Client: The target is listed as angiotensin-converting enzyme 2, from Pentapetalae: MSADKSHASAAAYIHTVQHLIEECILLNMSKQECMEALSRQAHIQPLITSTVWNELEKENREFFDGYMKSLKARASRGGGGAGEGGSGSDSSSQ

The starting nanobody, numbered sequentially along its chain, is: EVKLVESGGGLVQPGGSLRLSCAASGRTSSIKVVGWYRQTPGKQRDLVAGISKQGLITYGDSVKGRFTISRDNTKNTVYLQMNSLKPEDTAVYYCAAIEGLGSFYSPEVYWGQGTQVTVSS

In silico complex, binder last:
């Protein structure tokens, strides 16, 4: 809550977004699902989520290549793990 | 070392309800996600519902609107309330605790023993 808190808050905010993205990955969400879920449940602008996701992907190429393959395999089975409506009407986080 | 114990499974008629519990012990502070998965013979385990440390929740499409995941941090327990049960929900339900991606993006997953849920008309 200091004067430098806006800079520290921006860095903390980005770290929070990164942690939430990693939780989305552990919940088996695609990039699009993650953007939607964080928008609804955590009120994070999808552009911010997309930007942080892209940076994580650049830094961890091998993991994300495998993860994307696993999401494709699940989608071809016709059964989604993470629901697109997981952030539906109950996005009020209170 | 995380240990998970599921409970609450059983036999129920279609339309009925069950509440599953997943009690965690050990180094639970490192857990980032707890998920409920289910498996029927001849099929892979499917994610039913998950809840993250930060409170992010997801549901599988076939259970959305009928199942509710919740957590009691004072008891290190995650619950799955299953309402409007259908025969298609018959499966072994497993709790999984996931510690995160780690520095090498290699998640470690701890599984419970499973609890049978049978929905029979």
């Amino acid at each position: 809550m200091s004067a430098d808190k806006s800079h520290a808050s921006a860095a903390a905010y980005i770290h929070t977004v990164q942690h939430l993205i990693e939780e989305c990955i552990l919940l088996n969400m695609s990039k699009q699902e993650c953007m939607e879920a964080l928008s609804r449940q955590a009120h994070i602008q999808p552009l911010i989520t997309s930007t942080v996701w892209n940076e994580l992907e650049k830094e961890n190429r091998e993991f994300f290549d495998g993860y994307m393959k696993s999401l494709k395999a699940r989608a071809s089975r016709g059964g989604g793990g993470a629901g697109e409506g997981g952030s539906g009407s109950d996005s009020s986080s209170q | 070392e995380v240990k998970l114990v599921e409970s609450g499974g059983g036999l129920v008629q279609p339309g009925g309800s069950l509440r599953l519990s997943c009690a965690a012990s050990g180094r639970t502070s490192s857990i980032k996600v707890v998920g409920w998965y289910r498996q029927t013979p001849g099929k892979q385990r499917d994610l039913v519902a998950g809840i993250s440390k930060q409170g992010l929740i997801t549901y599988g499409d076939s259970v959305k609107g009928r199942f509710t995941i919740s957590r009691d941090n004072t008891k290190n327990t995650v619950y799955l309330q299953m309402n409007s049960l259908k025969p298609e929900d018959t499966a072994v339900y497993y709790c999984a605790a996931i510690e995160g991606l780690g520095s090498f993006y290699s998640p470690e997953v701890y599984w419970g023993q499973g609890t049978q849920v049978t929905v029979s008309s």

Consultant: Every structure and binding outcome here is computed by a predictive model, and none is measured.

Client: Does L56→N, in the binder's CDR2, undermine what the starting design already does well?

Consultant: Yes, predicted binding is far worse. L56 rests against the target's L38 and Q41, while the asparagine design has no reliable pose. A polar amide probably suits that spot less well than a hydrophobic side chain. The start remains our working design.

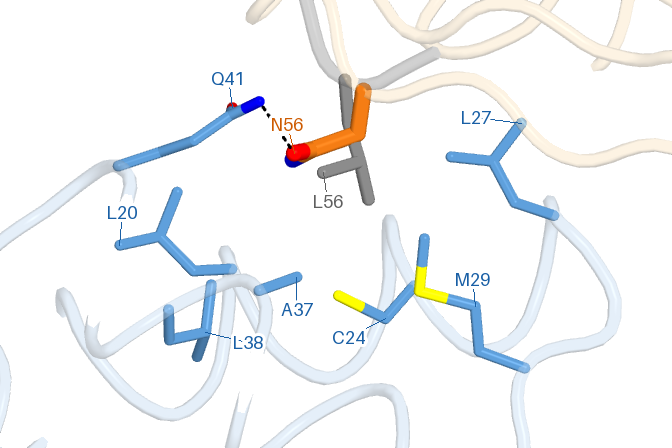
L56→N near target L27, L38 and Q41, with the old side chain gray, the new one orange and target residues blue. In every panel, a dashed line is a polar contact in that particular model; the text goes by what most predictions agree on, which may be fewer bonds.

Client: Is the L56→I variant a stronger binder?

Consultant: Yes, it is predicted to be stronger. Isoleucine keeps the contacts with target L38 and Q41 and also reaches L20 and L27, so its different branching seems to fit this leucine-rich patch better. The pose shifts, and binder Q54 gains a hydrogen bond to target E23. This becomes the working design.

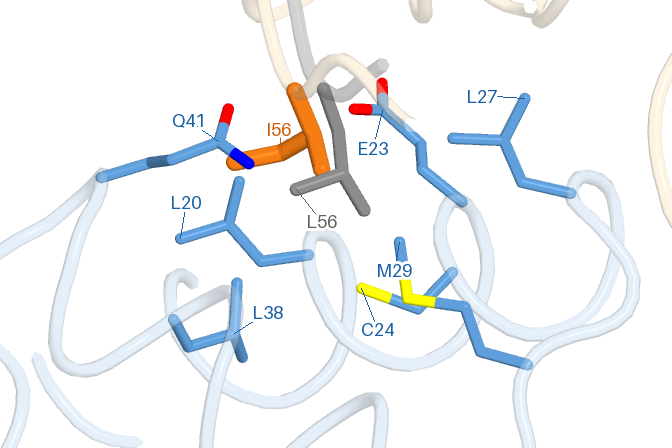
L56→I among target L20, L27, L38 and Q41.

Client: Is Q54→A, also in CDR2, something I'd regret ordering?

Consultant: Not really; expected binding is about the same. Alanine gives up glutamine's packing against target L20 and E23 and its side-chain hydrogen bond to E23. Binder I56 also loses target L20 as the pose shifts. The backbone bond to E23 survives, and the long side chain appears dispensable. With no gain, Q54 stays.

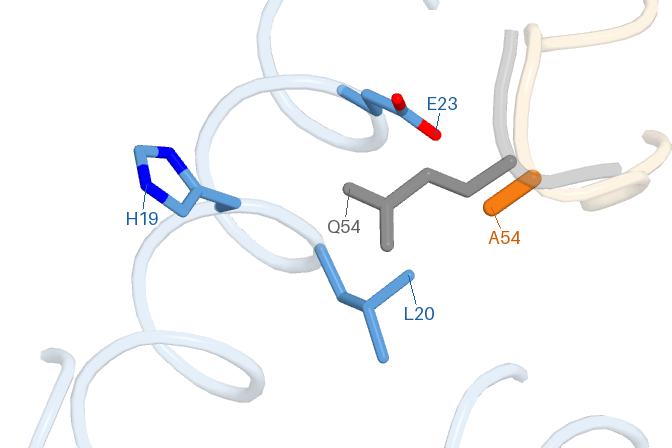
Q54→A beside target H19, L20 and E23.

Client: Do G50→R and I51→V together, in CDR2, undermine the working design?

Consultant: Yes, modelled binding falls sharply. Both original residues only graze target L27. R50 forms a salt bridge with target E22, V51 has no lasting contact, and the binder sits in a different pose. Arginine may be too bulky for glycine's place, though neither substitution is tested alone. Both are dropped.

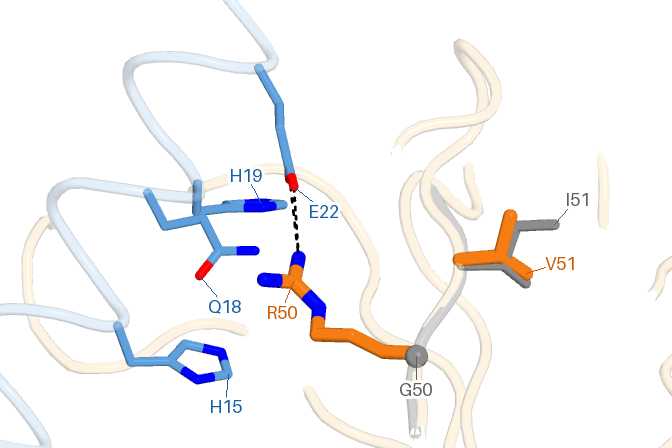
G50→R and I51→V near target H15, Q18, H19 and E22, with the old binder overlaid on the new pose.

Client: Does V109→T, in CDR3, make a stronger binder?

Consultant: Yes, the prediction is for stronger binding. Threonine is similar in size to valine but more polar. The pose shifts, yet neither residue touches the target consistently, so the contacts don't explain the gain. T109 joins I56 in the working design.

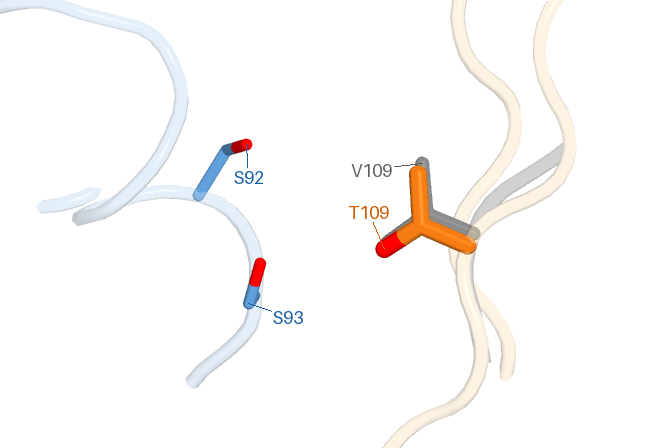
V109→T with target S92 and S93.

Client: Would I regret ordering I51→Y in CDR2 with Y105→I in CDR3?

Consultant: Not really; predicted binding is essentially unchanged. Binder residue 51 just brushes target L27 either way, and neither residue at 105 holds a contact in these poses, which may be why the changes are tolerated. Binder L101 picks up target I25, without evident benefit. Neither substitution is kept.

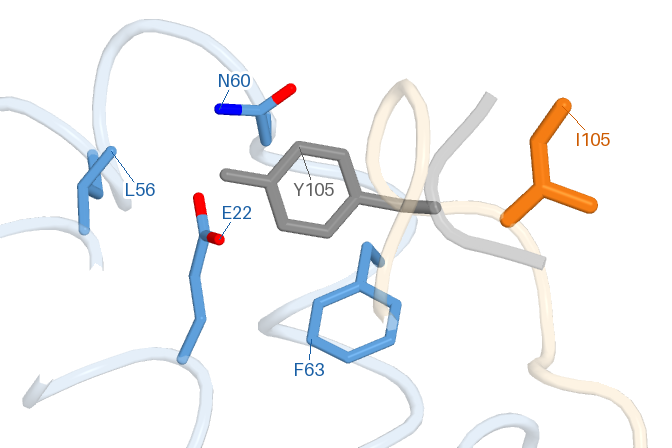
Y105→I with target E22, L56, N60 and F63.

Client: Does pairing Q54→S in CDR2 with P107→I in CDR3 undermine what we have?

Consultant: No, it is predicted to build on it. Serine loses glutamine's packing but still hydrogen-bonds to target E23 through both backbone and side chain. I107 keeps proline's contact with target L26 and adds F63, in a shifted pose. A compact donor and wider hydrophobic coverage could each help, and the credit can't be divided. Both enter the working design.

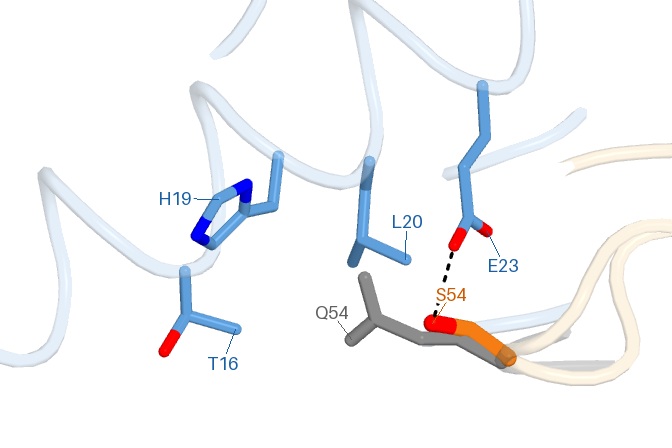
Q54→S beside target H19, L20 and E23.

Client: Is the F104→L variant, in CDR3, a stronger binder?

Consultant: No, it is expected to bind about as well. F104 has no persistent contact, whereas leucine lies against target E22 and F63 as the pose adjusts. Added contacts evidently need not improve a design. We keep F104.

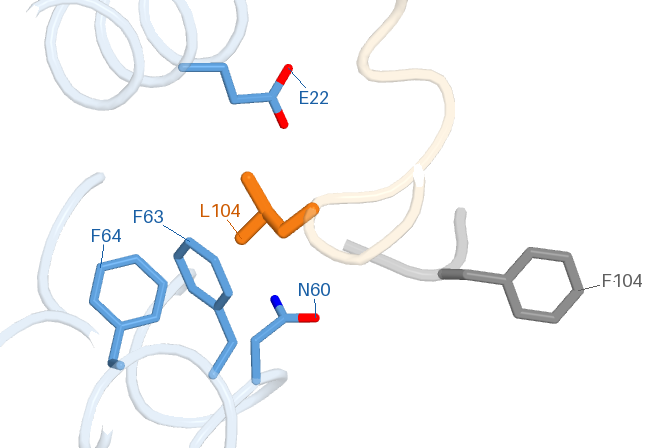
F104→L near target E22, N60, F63 and F64, with the old binder overlaid on the new pose.

Client: Is V33→R, in CDR1, a substitution I'd regret?

Consultant: Probably; computed binding gets much worse. Valine nestles against target L26 and L27, and with arginine the binder can't be placed with confidence. A long, charged side chain is likely a poor match for those leucines. V33 stays.

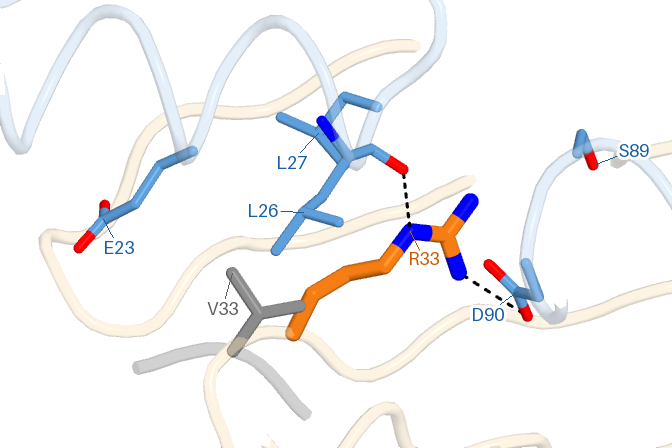
V33→R near target E23, L26 and L27.

Client: Does S52→K, in CDR2, undermine the working design?

Consultant: Yes, severely, according to the prediction. Serine sits against target E23 and hydrogen-bonds to it, while the lysine design has no dependable pose. Lysine might look attractive beside a glutamate, but the site probably has room only for a short side chain. We retain S52.

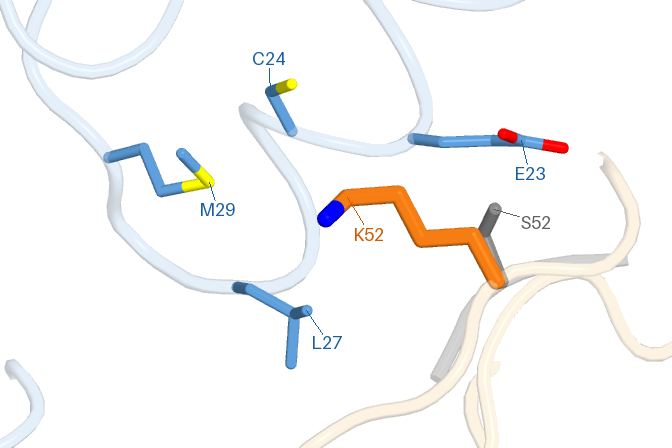
S52→K near target E23, C24, L27 and M29.

Client: Back in CDR1, is the V33→A variant stronger?

Consultant: No, its modelled binding is about level. Alanine still touches target L27 but loses L26, and the shifted pose takes binder I56 off L27. A smaller nonpolar residue seems acceptable here, but offers no reason to replace valine.

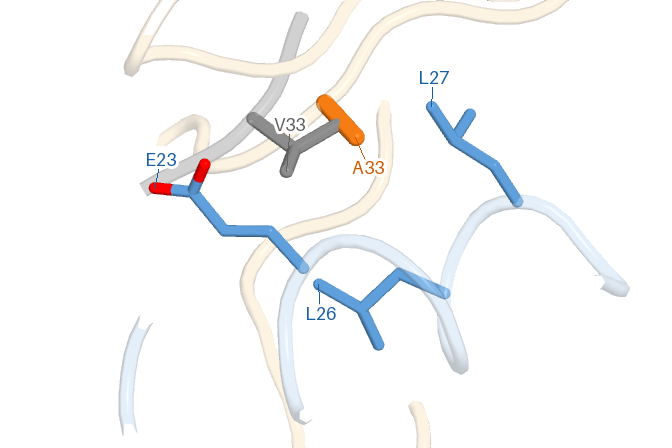
V33→A beside target E23, L26 and L27.

Client: Would I regret ordering V33→F?

Consultant: Probably; predicted binding drops steeply. Valine's fit against target L26 and L27 gives way to an uncertain pose. Since alanine is tolerated while arginine and phenylalanine are not, size looks like the constraint, even for a hydrophobic residue. The working design keeps V33.

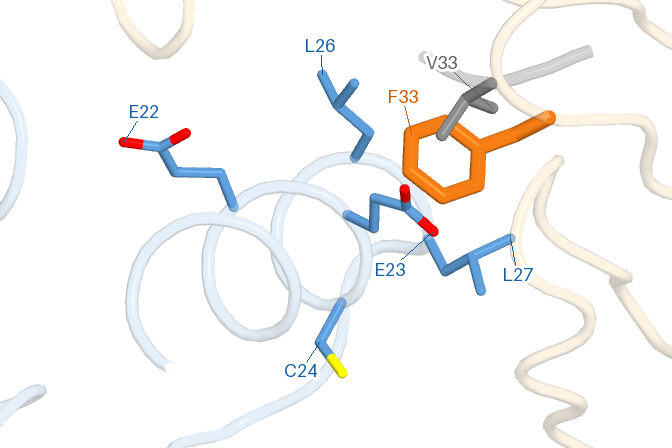
V33→F near target E23, L26 and L27.

Client: Does I56→T undermine what CDR2 does well?

Consultant: Yes, the expected loss in binding is large. Isoleucine spans target L20, L27, L38 and Q41, while threonine holds only L27. The pose shifts, bringing binder S52 against target L27 but breaking the backbone hydrogen bond from binder I57 to target Q41. Threonine branches like isoleucine but is smaller and polar, so, as with asparagine, the patch seems to miss its hydrophobic partner. I56 stays.

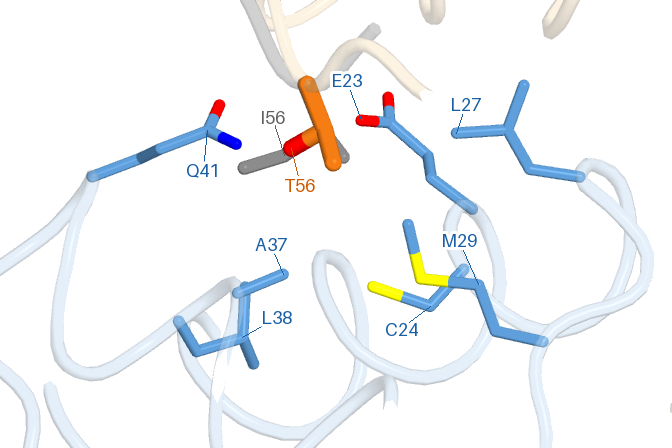
I56→T among target L27, M29, L38 and Q41.

Client: Is a design with S54→V in CDR2 and Y105→F in CDR3 stronger?

Consultant: No, it is predicted to be far weaker. Each substitution removes a hydroxyl. V54 touches target L20 but lacks serine's hydrogen bonds to E23. Y105, in the current working design's pose, hydrogen-bonds to target E22 and lies against E22, N60, F63 and F64. Phenylalanine loses that bond and settles on I25, L26 and F63.

As the pose shifts, binder F104 gains target L56, N60 and F64, while binder I56 loses target L20 and binder I107 loses target F63. The lost bonds to the glutamates are a plausible cause, but neither substitution can be blamed alone. Neither is carried forward.

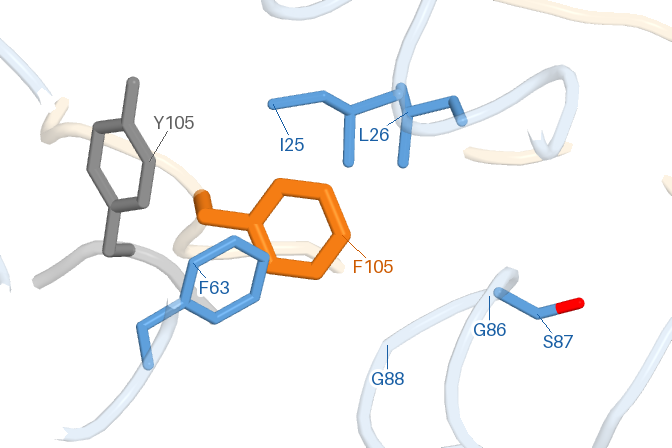
Y105→F near target I25, L26 and F63, with the old binder overlaid on the new pose.

Client: Is I57→Q, in CDR2, something I'd regret?

Consultant: Not really; computed binding holds about steady. Both residues hydrogen-bond to target Q41 through the backbone, which probably explains why a polar side chain makes little difference. I57 remains.

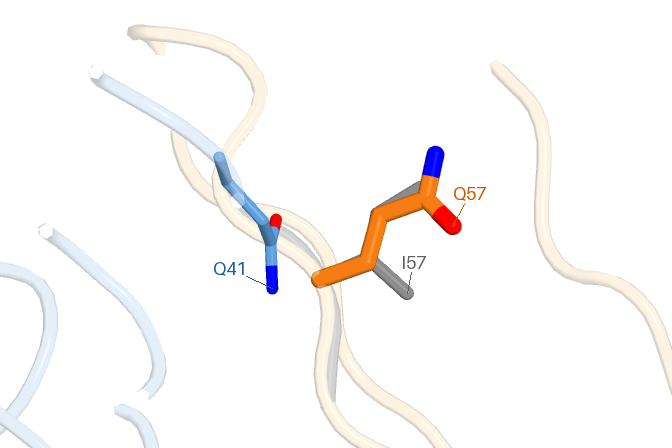
I57→Q beside target Q41.

Client: Does I57→V undermine the working design?

Consultant: No, it is predicted to keep pace. The pose shifts, but the backbone bond to target Q41 persists with the shorter valine, again suggesting that this side chain matters little. We keep I57.

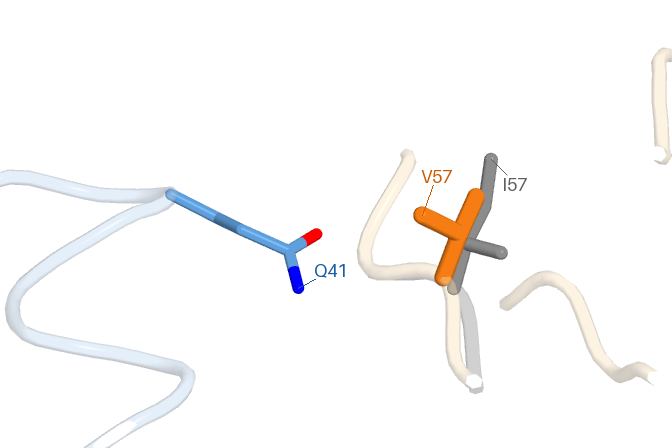
I57→V beside target Q41.

Client: Which design is best overall?

Consultant: The one carrying L56→I, V109→T, Q54→S and P107→I. It is predicted to bind far better than the start, and its interface is modelled with confidence.

Its sequence is: EVKLVESGGGLVQPGGSLRLSCAASGRTSSIKVVGWYRQTPGKQRDLVAGISKSGIITYGDSVKGRFTISRDNTKNTVYLQMNSLKPEDTAVYYCAAIEGLGSFYSIETYWGQGTQVTVSS

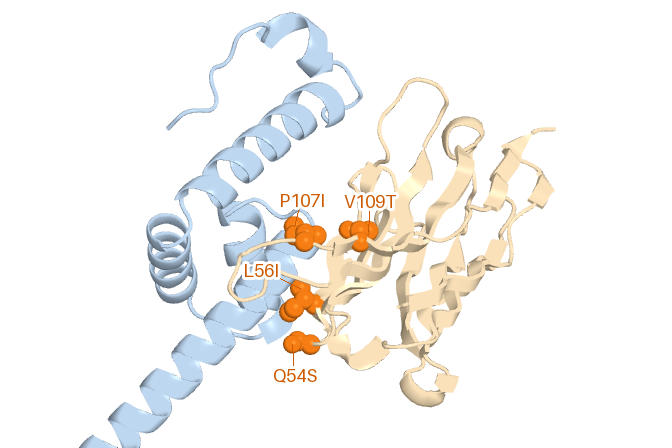
The whole final complex, with the target pale blue, the binder pale orange and side chains that differ from the start as orange spheres.

Client: What does this target want from a binder?

Consultant: The predictions favor well-fitted hydrophobic contacts on its helices, alongside hydrogen bonds to its glutamates. At binder position 56, isoleucine does best of the residues tried, covering target L20, L27, L38 and Q41, with binder T58 nearby on target L27 and M29. Binder position 33 suits a small nonpolar residue facing target L26 and L27. Binder K32, I98, L101 and I107 also gather around L26, with L101 and I107 extending to target F63.

On the polar side, the favored design has binder S52 and S54 bonding to target E23, and binder Y105 to target E22, though the separate worth of S54 and Y105 is unresolved. Binder position 57 meets target Q41 through its backbone and accepts different side chains. Threonine is favored at 109 for reasons the contacts don't reveal.

The predictions argue against small polar residues at 56, bulky ones at 33 and lysine at 52. They also disfavor G50→R combined with I51→V, and removing the hydroxyls at 54 and 105 together, even though both designs make new contacts.